# Shaping a nanobody against a DUF600 protein

A leucine stands on a helix rich in glutamate and aspartate, a greasy side chain in largely acidic surroundings. With a nearby loop and strand, this helix forms the site studied here on a DUF600 family protein from Saccharopolyspora. All structures and outcomes below were computed, and none was measured in an experiment.

Target sequence: MTAPLQLSPEQQNELLSDLTLRLVEALPEQGWTKLVLEYRHVGKHIQTSVGLITENNEIQHWDPPAYIWRYFQTLRHGMYTEGQGTWFSIQFTVDQPDTYRVQYNYEVEPKWGTPSAEEFQVDLERYPRTDEHMPAWFREKIS

Starting nanobody: DVQLQASGGGSVQAGGSLRLSCVASQNLDNGYILGWYRQVPGSQRERVALIDSSGSVYAGSVEGRFTISRDNAKNSIYLQMNNLKPEDSAVYYCRALRQKGYWGQGTQVTVSS

Residues are numbered sequentially along each chain, with no antibody numbering scheme. Swaps always refer to the binder, and each mutant was compared with the parent sequence, meaning the best design at that point.

At the start, the binder's CDR1 and CDR2 loops lay along the target helix bearing Leu21. CDR3 and framework Tyr37 met the target segment from Pro97 to Tyr100.

## 1. G31N, I33L and D52Y

G31N and I33L in CDR1, with D52Y in CDR2, had a strongly negative predicted effect. In the parent, Gly31 hydrogen-bonded through its backbone to target Ser17, Ile33 rested against target Ser17, Thr20 and Leu21, and Asp52 lay near target Asp18 and Leu21. The mutant could not be placed reliably. Added bulk may have crowded the helix, but no single swap could be blamed.

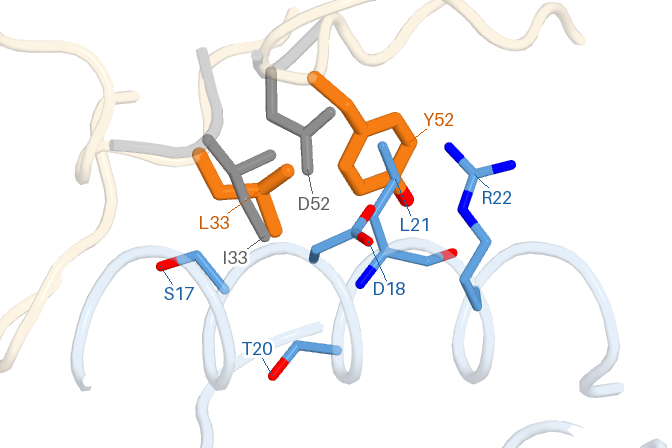
D52Y and I33L overlaid on the parent's pose near target Ser17, Asp18 and Leu21, with old side chains gray, new ones orange and target residues blue. In every panel, a dashed line is a polar contact in that particular model; the text goes by what most predictions agree on, which may be fewer bonds.

## 2. G31K, L50F and R98M

The predicted effect of G31K, L50F and R98M, spread across the CDRs, was sharply negative. Besides replacing the glycine, they enlarged binder Leu50, a partner of target Leu21, and removed the charge of binder Arg98, which lay against target Asn13. No dependable model of the complex emerged, so the new contacts were unknown.

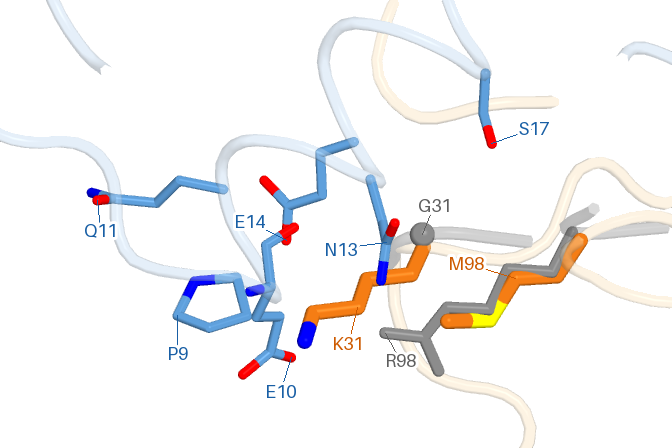
R98M and G31K overlaid on the parent's pose near target Glu10, Asn13, Glu14 and Ser17.

## 3. G31D and L97F

Pairing G31D in CDR1 with L97F in CDR3 also gave a large negative predicted effect. Binder Leu97 had leaned on target Asp98, and the mutant's position was uncertain. Neutral, positive and negative replacements for binder Gly31 had now all fared badly. That suggested a need for glycine's small size or flexible backbone, although other swaps always came along.

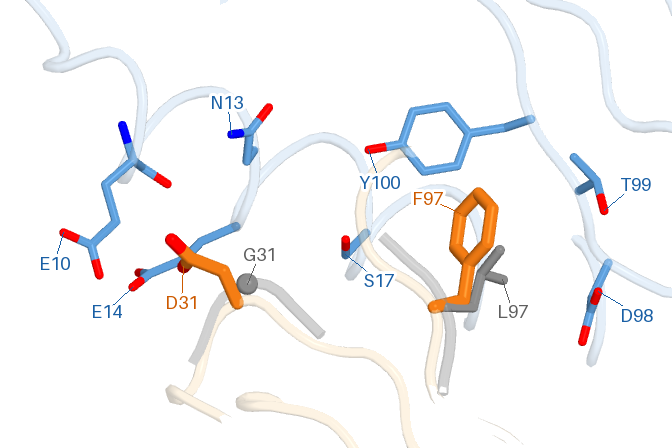
L97F and G31D overlaid on the parent's pose near target Glu14, Ser17, Asp98 and Tyr100.

## 4. D52E and R95N

With D52E in CDR2 and R95N in CDR3, the predicted effect was heavily negative. Binder Arg95 had formed a salt bridge with target Asp98 and a hydrogen bond with target Thr99. Asparagine is too short and uncharged to play the same role, while glutamate kept a negative charge at a position close to target Asp18. Either could have mattered, and the model found no convincing arrangement.

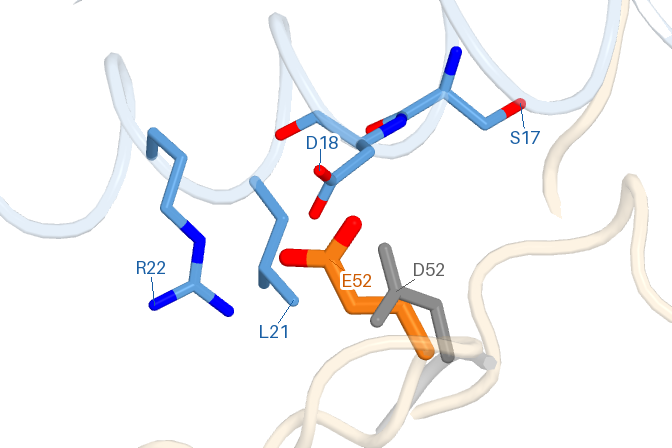
D52E overlaid on the parent's pose near target Ser17, Asp18, Leu21 and Arg22.

## 5. I33L, D52E and R98L

I33L, D52E and R98L, one in each CDR, were strongly negative in predicted effect. They altered the binder's contacts with target Thr20, Leu21 and Asn13, and the docking became unreliable. Isoleucine to leucine and aspartate to glutamate look conservative, but they change branching and reach, which can matter against a helix.

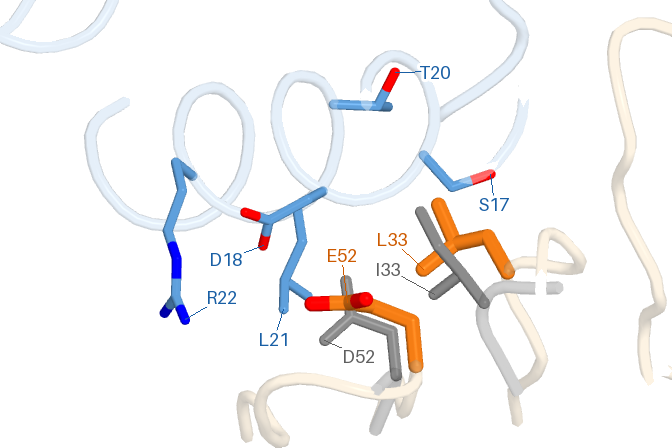
D52E and I33L beside target Ser17, Asp18, Thr20 and Leu21.

## 6. L50F and S54D

The CDR2 swaps L50F and S54D produced a large negative predicted effect. Binder Ser54 had hydrogen-bonded to target Asp18 and Arg22. An aspartate there might attract the arginine but would also face another acid, and phenylalanine would need more room beside target Leu21. These remained guesses, since no trustworthy complex was obtained.

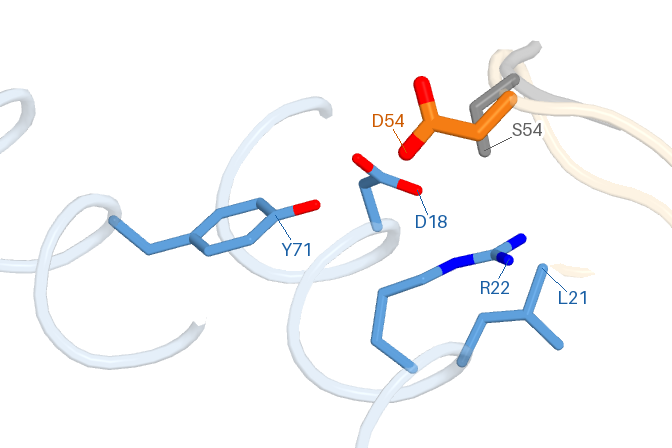
S54D overlaid on the parent's pose near target Asp18, Leu21 and Arg22.

## 7. L50K and R98P

For L50K in CDR2 and R98P in CDR3, the predicted effect was again strongly negative. Lysine put a charge where the binder had met target Leu21, and proline, replacing the arginine beside target Asn13, restricts a loop's backbone. The mutant had no well-defined placement from which to separate these possibilities.

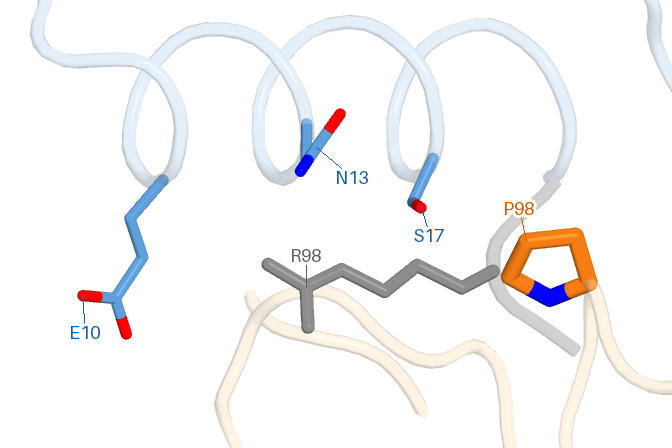
R98P overlaid on the parent's pose near target Glu10, Asn13 and Ser17.

## 8. D52T, V57L and R98N

D52T and V57L in CDR2, with R98N in CDR3, had a strongly positive predicted effect, and this mutant became the parent sequence. Where binder Asp52 had faced the like charge of target Asp18, Thr52 hydrogen-bonded to it and fitted against target Ser17 and Leu21. Binder Leu57 kept valine's contacts with target Leu21 and Glu25. Binder Asn98 left target Asn13 and only grazed target Thr99 and Tyr100, while framework Arg47 gained a backbone hydrogen bond to target Glu29.

Trading repulsion for a hydrogen bond was the most plausible explanation, though the swaps were not tested separately.

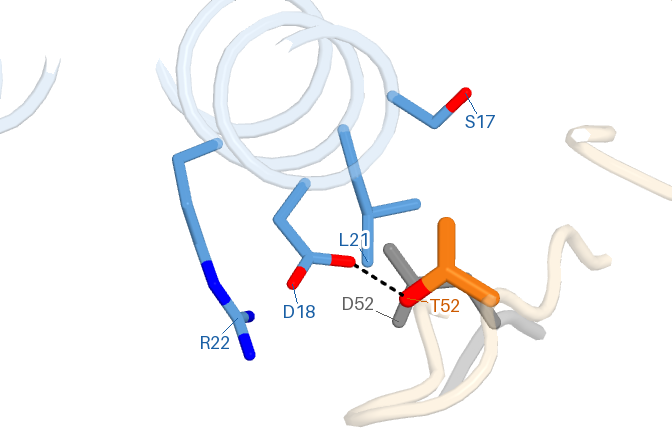
D52T beside target Ser17, Asp18, Leu21 and Arg22.

## 9. S53A and S54R

The predicted effect of S53A and S54R in CDR2 was positive, and both were carried forward. Binder Ala53 settled against target Glu14, which serine had only brushed. Binder Arg54 gave up serine's hydrogen bond to target Asp18, but formed a salt bridge with target Glu14 and lay along target Leu15 and Asp18. Binder Asn30 also gained a backbone hydrogen bond to target Glu10. A long, positive side chain seemed well suited to this acidic stretch.

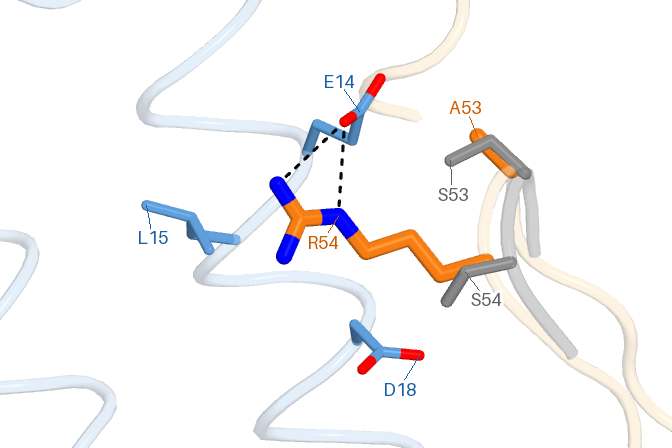
S54R and S53A beside target Glu14, Leu15 and Asp18.

## 10. D29K and R95N

Combining D29K in CDR1 with R95N in CDR3 had a markedly negative predicted effect. Lysine removed the like-charge pairing of binder Asp29 with target Glu10, yet scarcely reached that residue. Binder Asn95 lost the salt bridge to target Asp98 and found no lasting partner. Framework Gln44 lost a hydrogen bond to target Gln30, while binder Ile33 and Leu57 picked up contacts with target Tyr100 and Val24, respectively. The missing salt bridge was the likeliest cost, consistent with mutant 4.

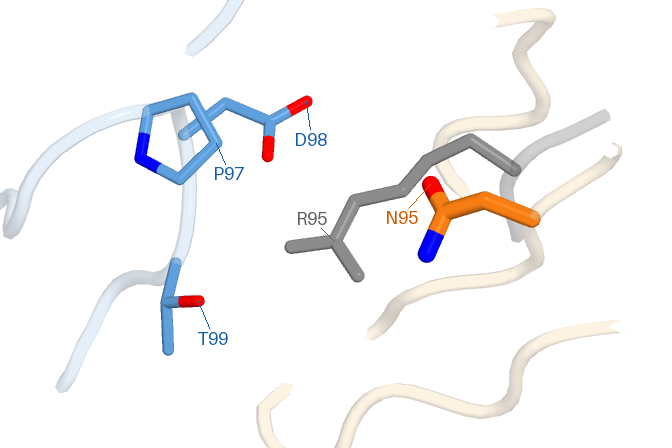
R95N beside target Pro97, Asp98 and Thr99.

## 11. L50N and S56N

L50N and S56N, both in CDR2, gave a strongly negative predicted effect. The nanobody adopted a different pose. Binder Asn50 still touched target Leu21, but Asn56 lost serine's faint contact with target Leu21 and Arg22. A short polar amide may have been a poor replacement for leucine, although the shifted pose made local explanations uncertain.

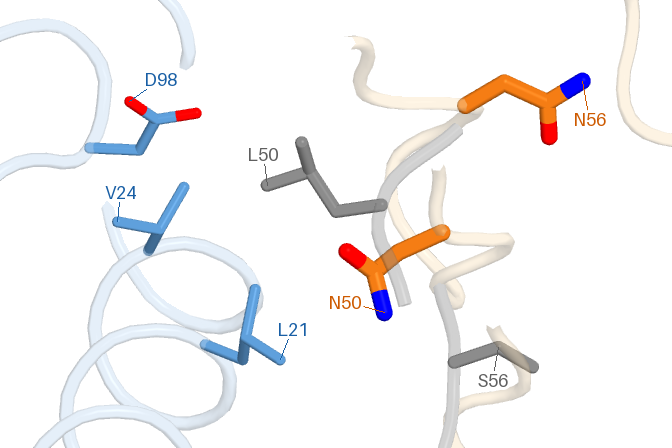
L50N and S56N with target Leu21, Val24 and Asp98.

## 12. G55R, S56N and N98Y

For G55R and S56N in CDR2, plus N98Y in CDR3, the predicted effect was large and negative. Binder Arg55 reached much further than glycine, forming a salt bridge with target Asp18 but also approaching the positive target Arg22. Binder Asn56 skimmed target Leu21, and Tyr98 hydrogen-bonded to target Asn13. Meanwhile binder Arg54 lost its contact with target Leu15, and Gln44 its bond to target Gln30. Repulsion and disturbed neighbors may have outweighed the new bonds.

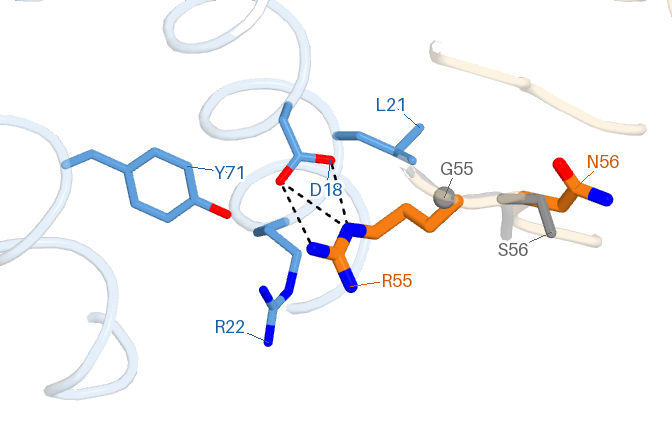
G55R and S56N beside target Asp18, Leu21, Arg22 and Tyr71.

## 13. S56T and L97S

S56T in CDR2 and L97S in CDR3 had a positive predicted effect, making this the new parent sequence. Binder Thr56 turned a glancing contact into a backbone hydrogen bond with target Arg22. Binder Ser97 hydrogen-bonded to both the side chain and backbone of target Asp98, where leucine had simply rested. A small hydroxyl is a natural partner for a carboxylate.

CDR1 rearranged too. Binder Asn30 exchanged its backbone bond to target Glu10 for a side-chain bond, and its backbone engaged target Ser17. Binder Gly31 switched from target Ser17 to Tyr100, and binder Asp29 no longer lay close to target Glu10. The gain could therefore have come from several places.

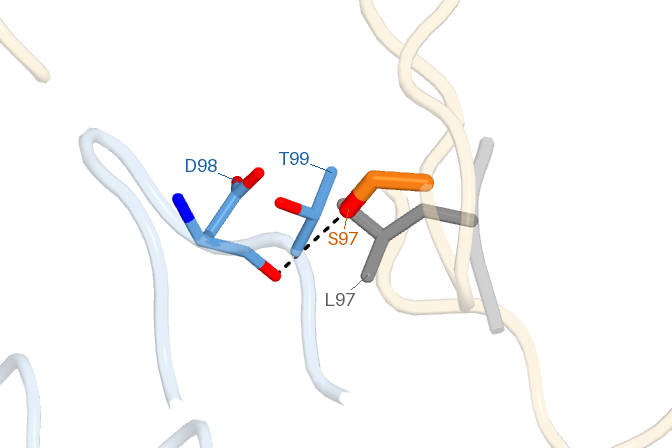
L97S beside target Asp98 and Thr99.

## 14. T56V and S97K

The predicted effect turned strongly negative with T56V in CDR2 and S97K in CDR3. Binder Val56 lost the backbone bond to target Arg22. Binder Lys97 lay against target Asp98 without serine's hydrogen bonds, and formed no salt bridge despite its opposite charge. Binder Asn30 also lost its bonds to target Glu10 and Glu14. Here the geometry of the polar contacts apparently mattered more than added charge.

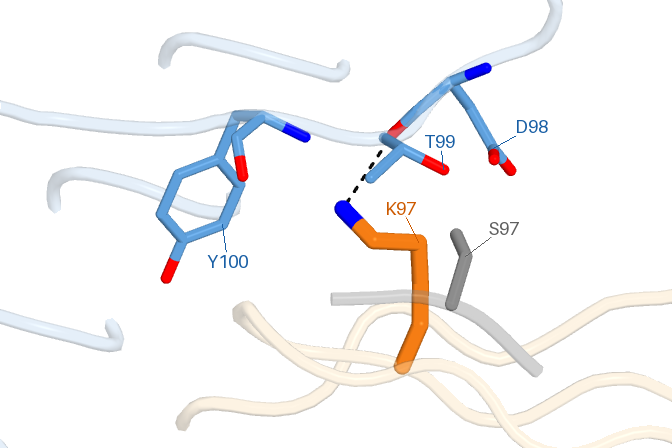
S97K beside target Asp98, Thr99 and Tyr100.

## 15. L50Q and L57H

L50Q and L57H in CDR2 were essentially neutral in predicted effect, and the parent was kept. Binder Gln50 stayed against target Leu21 and added a hydrogen bond to target Asp98. Binder His57 bonded to target Glu25 but let go of target Leu21. Binder Gln99 gained contact with target Tyr100, while the CDR1 bonds acquired in mutant 13 disappeared. Gains and losses seemed to cancel, and binder position 50 evidently could accept a polar residue in this combination.

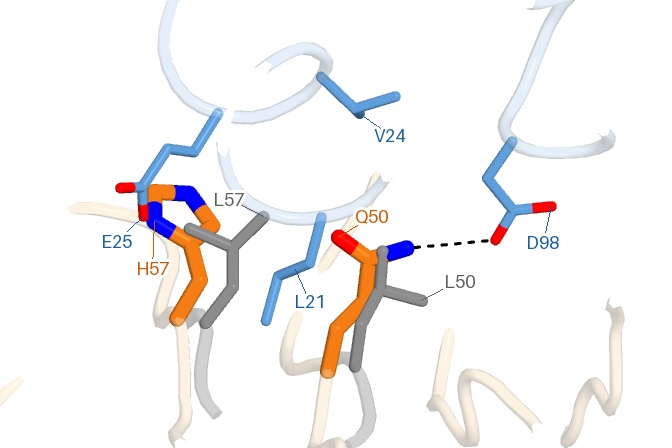
L57H and L50Q beside target Leu21, Val24, Glu25 and Asp98.

## 16. L57V, S97L and K100E

L57V in CDR2, with S97L and K100E in CDR3, had a negative predicted effect. Binder Val57 kept leucine's partners, target Leu21 and Glu25. Binder Leu97 touched target Asp98 and Tyr100 but lacked serine's hydrogen bonds, and Glu100 lost lysine's slight contact with target Thr99. Binder Arg95 regained its bond to target Thr99, while CDR1 slipped back toward its earlier arrangement, with binder Asp29 near target Glu10. The result supported a role for binder Ser97 without isolating it.

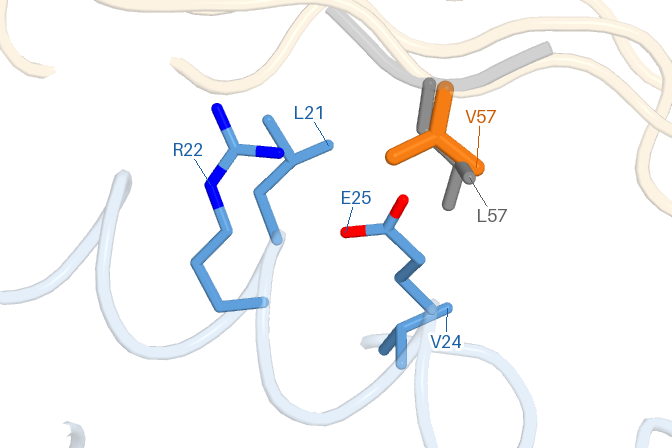
L57V beside target Leu21, Arg22, Val24 and Glu25.

## 17. R95A and G101L

The CDR3 swaps R95A and G101L had a severely negative predicted effect. Alanine removed the side chain that lay against target Pro97 and formed a salt bridge with target Asp98. Leucine added bulk where binder Gly101 had just reached target Thr99. The complex could no longer be modelled with confidence. Every mutant lacking binder Arg95 had fared much worse, though each carried another swap.

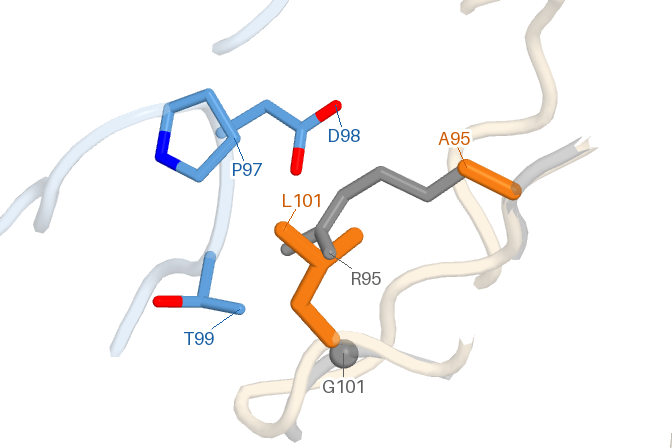
G101L and R95A overlaid on the parent's pose near target Pro97, Asp98 and Thr99.

## 18. T56Y and L57Y

T56Y and L57Y in CDR2 had a negligible predicted effect, so the parent stayed. Binder Tyr56 preserved the backbone bond to target Arg22, and Tyr57 still covered target Leu21 and Glu25. Binder Arg47 and Thr52 gained packing contacts with target Val24 and Asp18, respectively, but the CDR1 bonds from mutant 13 were lost. This part of CDR2 appeared to have room for aromatic rings without profiting from them.

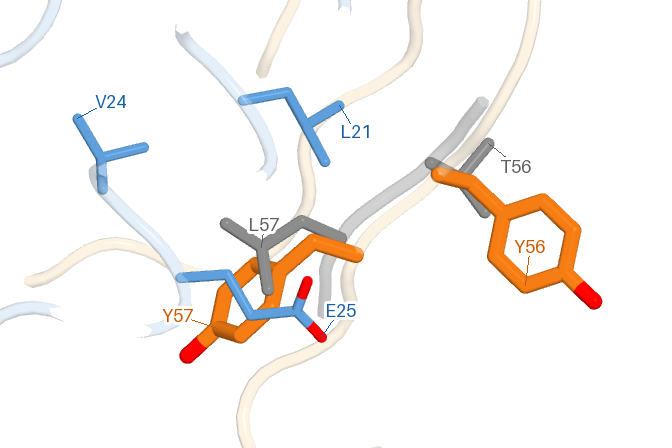
L57Y and T56Y beside target Leu21, Val24 and Glu25.

## What this target wants from a binder

The best design was mutant 13, carrying D52T, S53A, S54R, S56T, V57L, L97S and R98N. Its modelled interface was confident, and the predicted effect relative to the start was strongly positive.

Final nanobody: DVQLQASGGGSVQAGGSLRLSCVASQNLDNGYILGWYRQVPGSQRERVALITARGTLYAGSVEGRFTISRDNAKNSIYLQMNNLKPEDSAVYYCRASNQKGYWGQGTQVTVSS

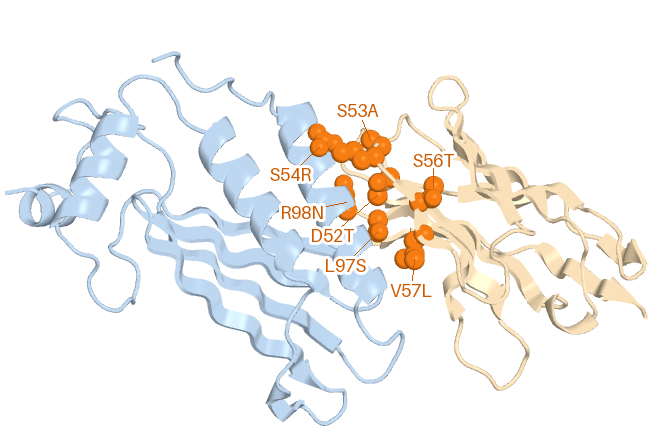
The whole final complex, with the target pale blue, the binder pale orange and side chains that differ from the start as orange spheres.

Along the helix, the predictions favored meeting the target's acids with hydrogen-bond donors or a well-placed positive charge. Binder Asn30 bonded to target Glu10 and Glu14, Thr52 to target Asp18, and Arg54 paired with target Glu14 beside the small Ala53. Binder Leu50, Thr52 and Leu57 covered target Leu21, with Ile33 nearby against target Ser17, Thr20 and Tyr100. Binder positions 56 and 57 were more permissive, accepting tyrosines, although mutants with asparagine or valine at 56 fared poorly.

At the target's loop and strand, the predictions favored surrounding Asp98 with the binder's long, positive Arg95 and the hydroxyls of Tyr37 and Ser97. The backbones of binder Gly31 and Asn98 bonded to target Tyr100, and framework Arg47 held target Val24 and Glu29.

The predictions disfavored replacing binder Gly31 or Arg95, putting acids near target Asp18, and using phenylalanine, lysine or asparagine at binder position 50. Added positive charge also fared poorly where it approached target Arg22 or displaced the bonds of binder Ser97. Because swaps always came in groups, these preferences are inferences from combinations.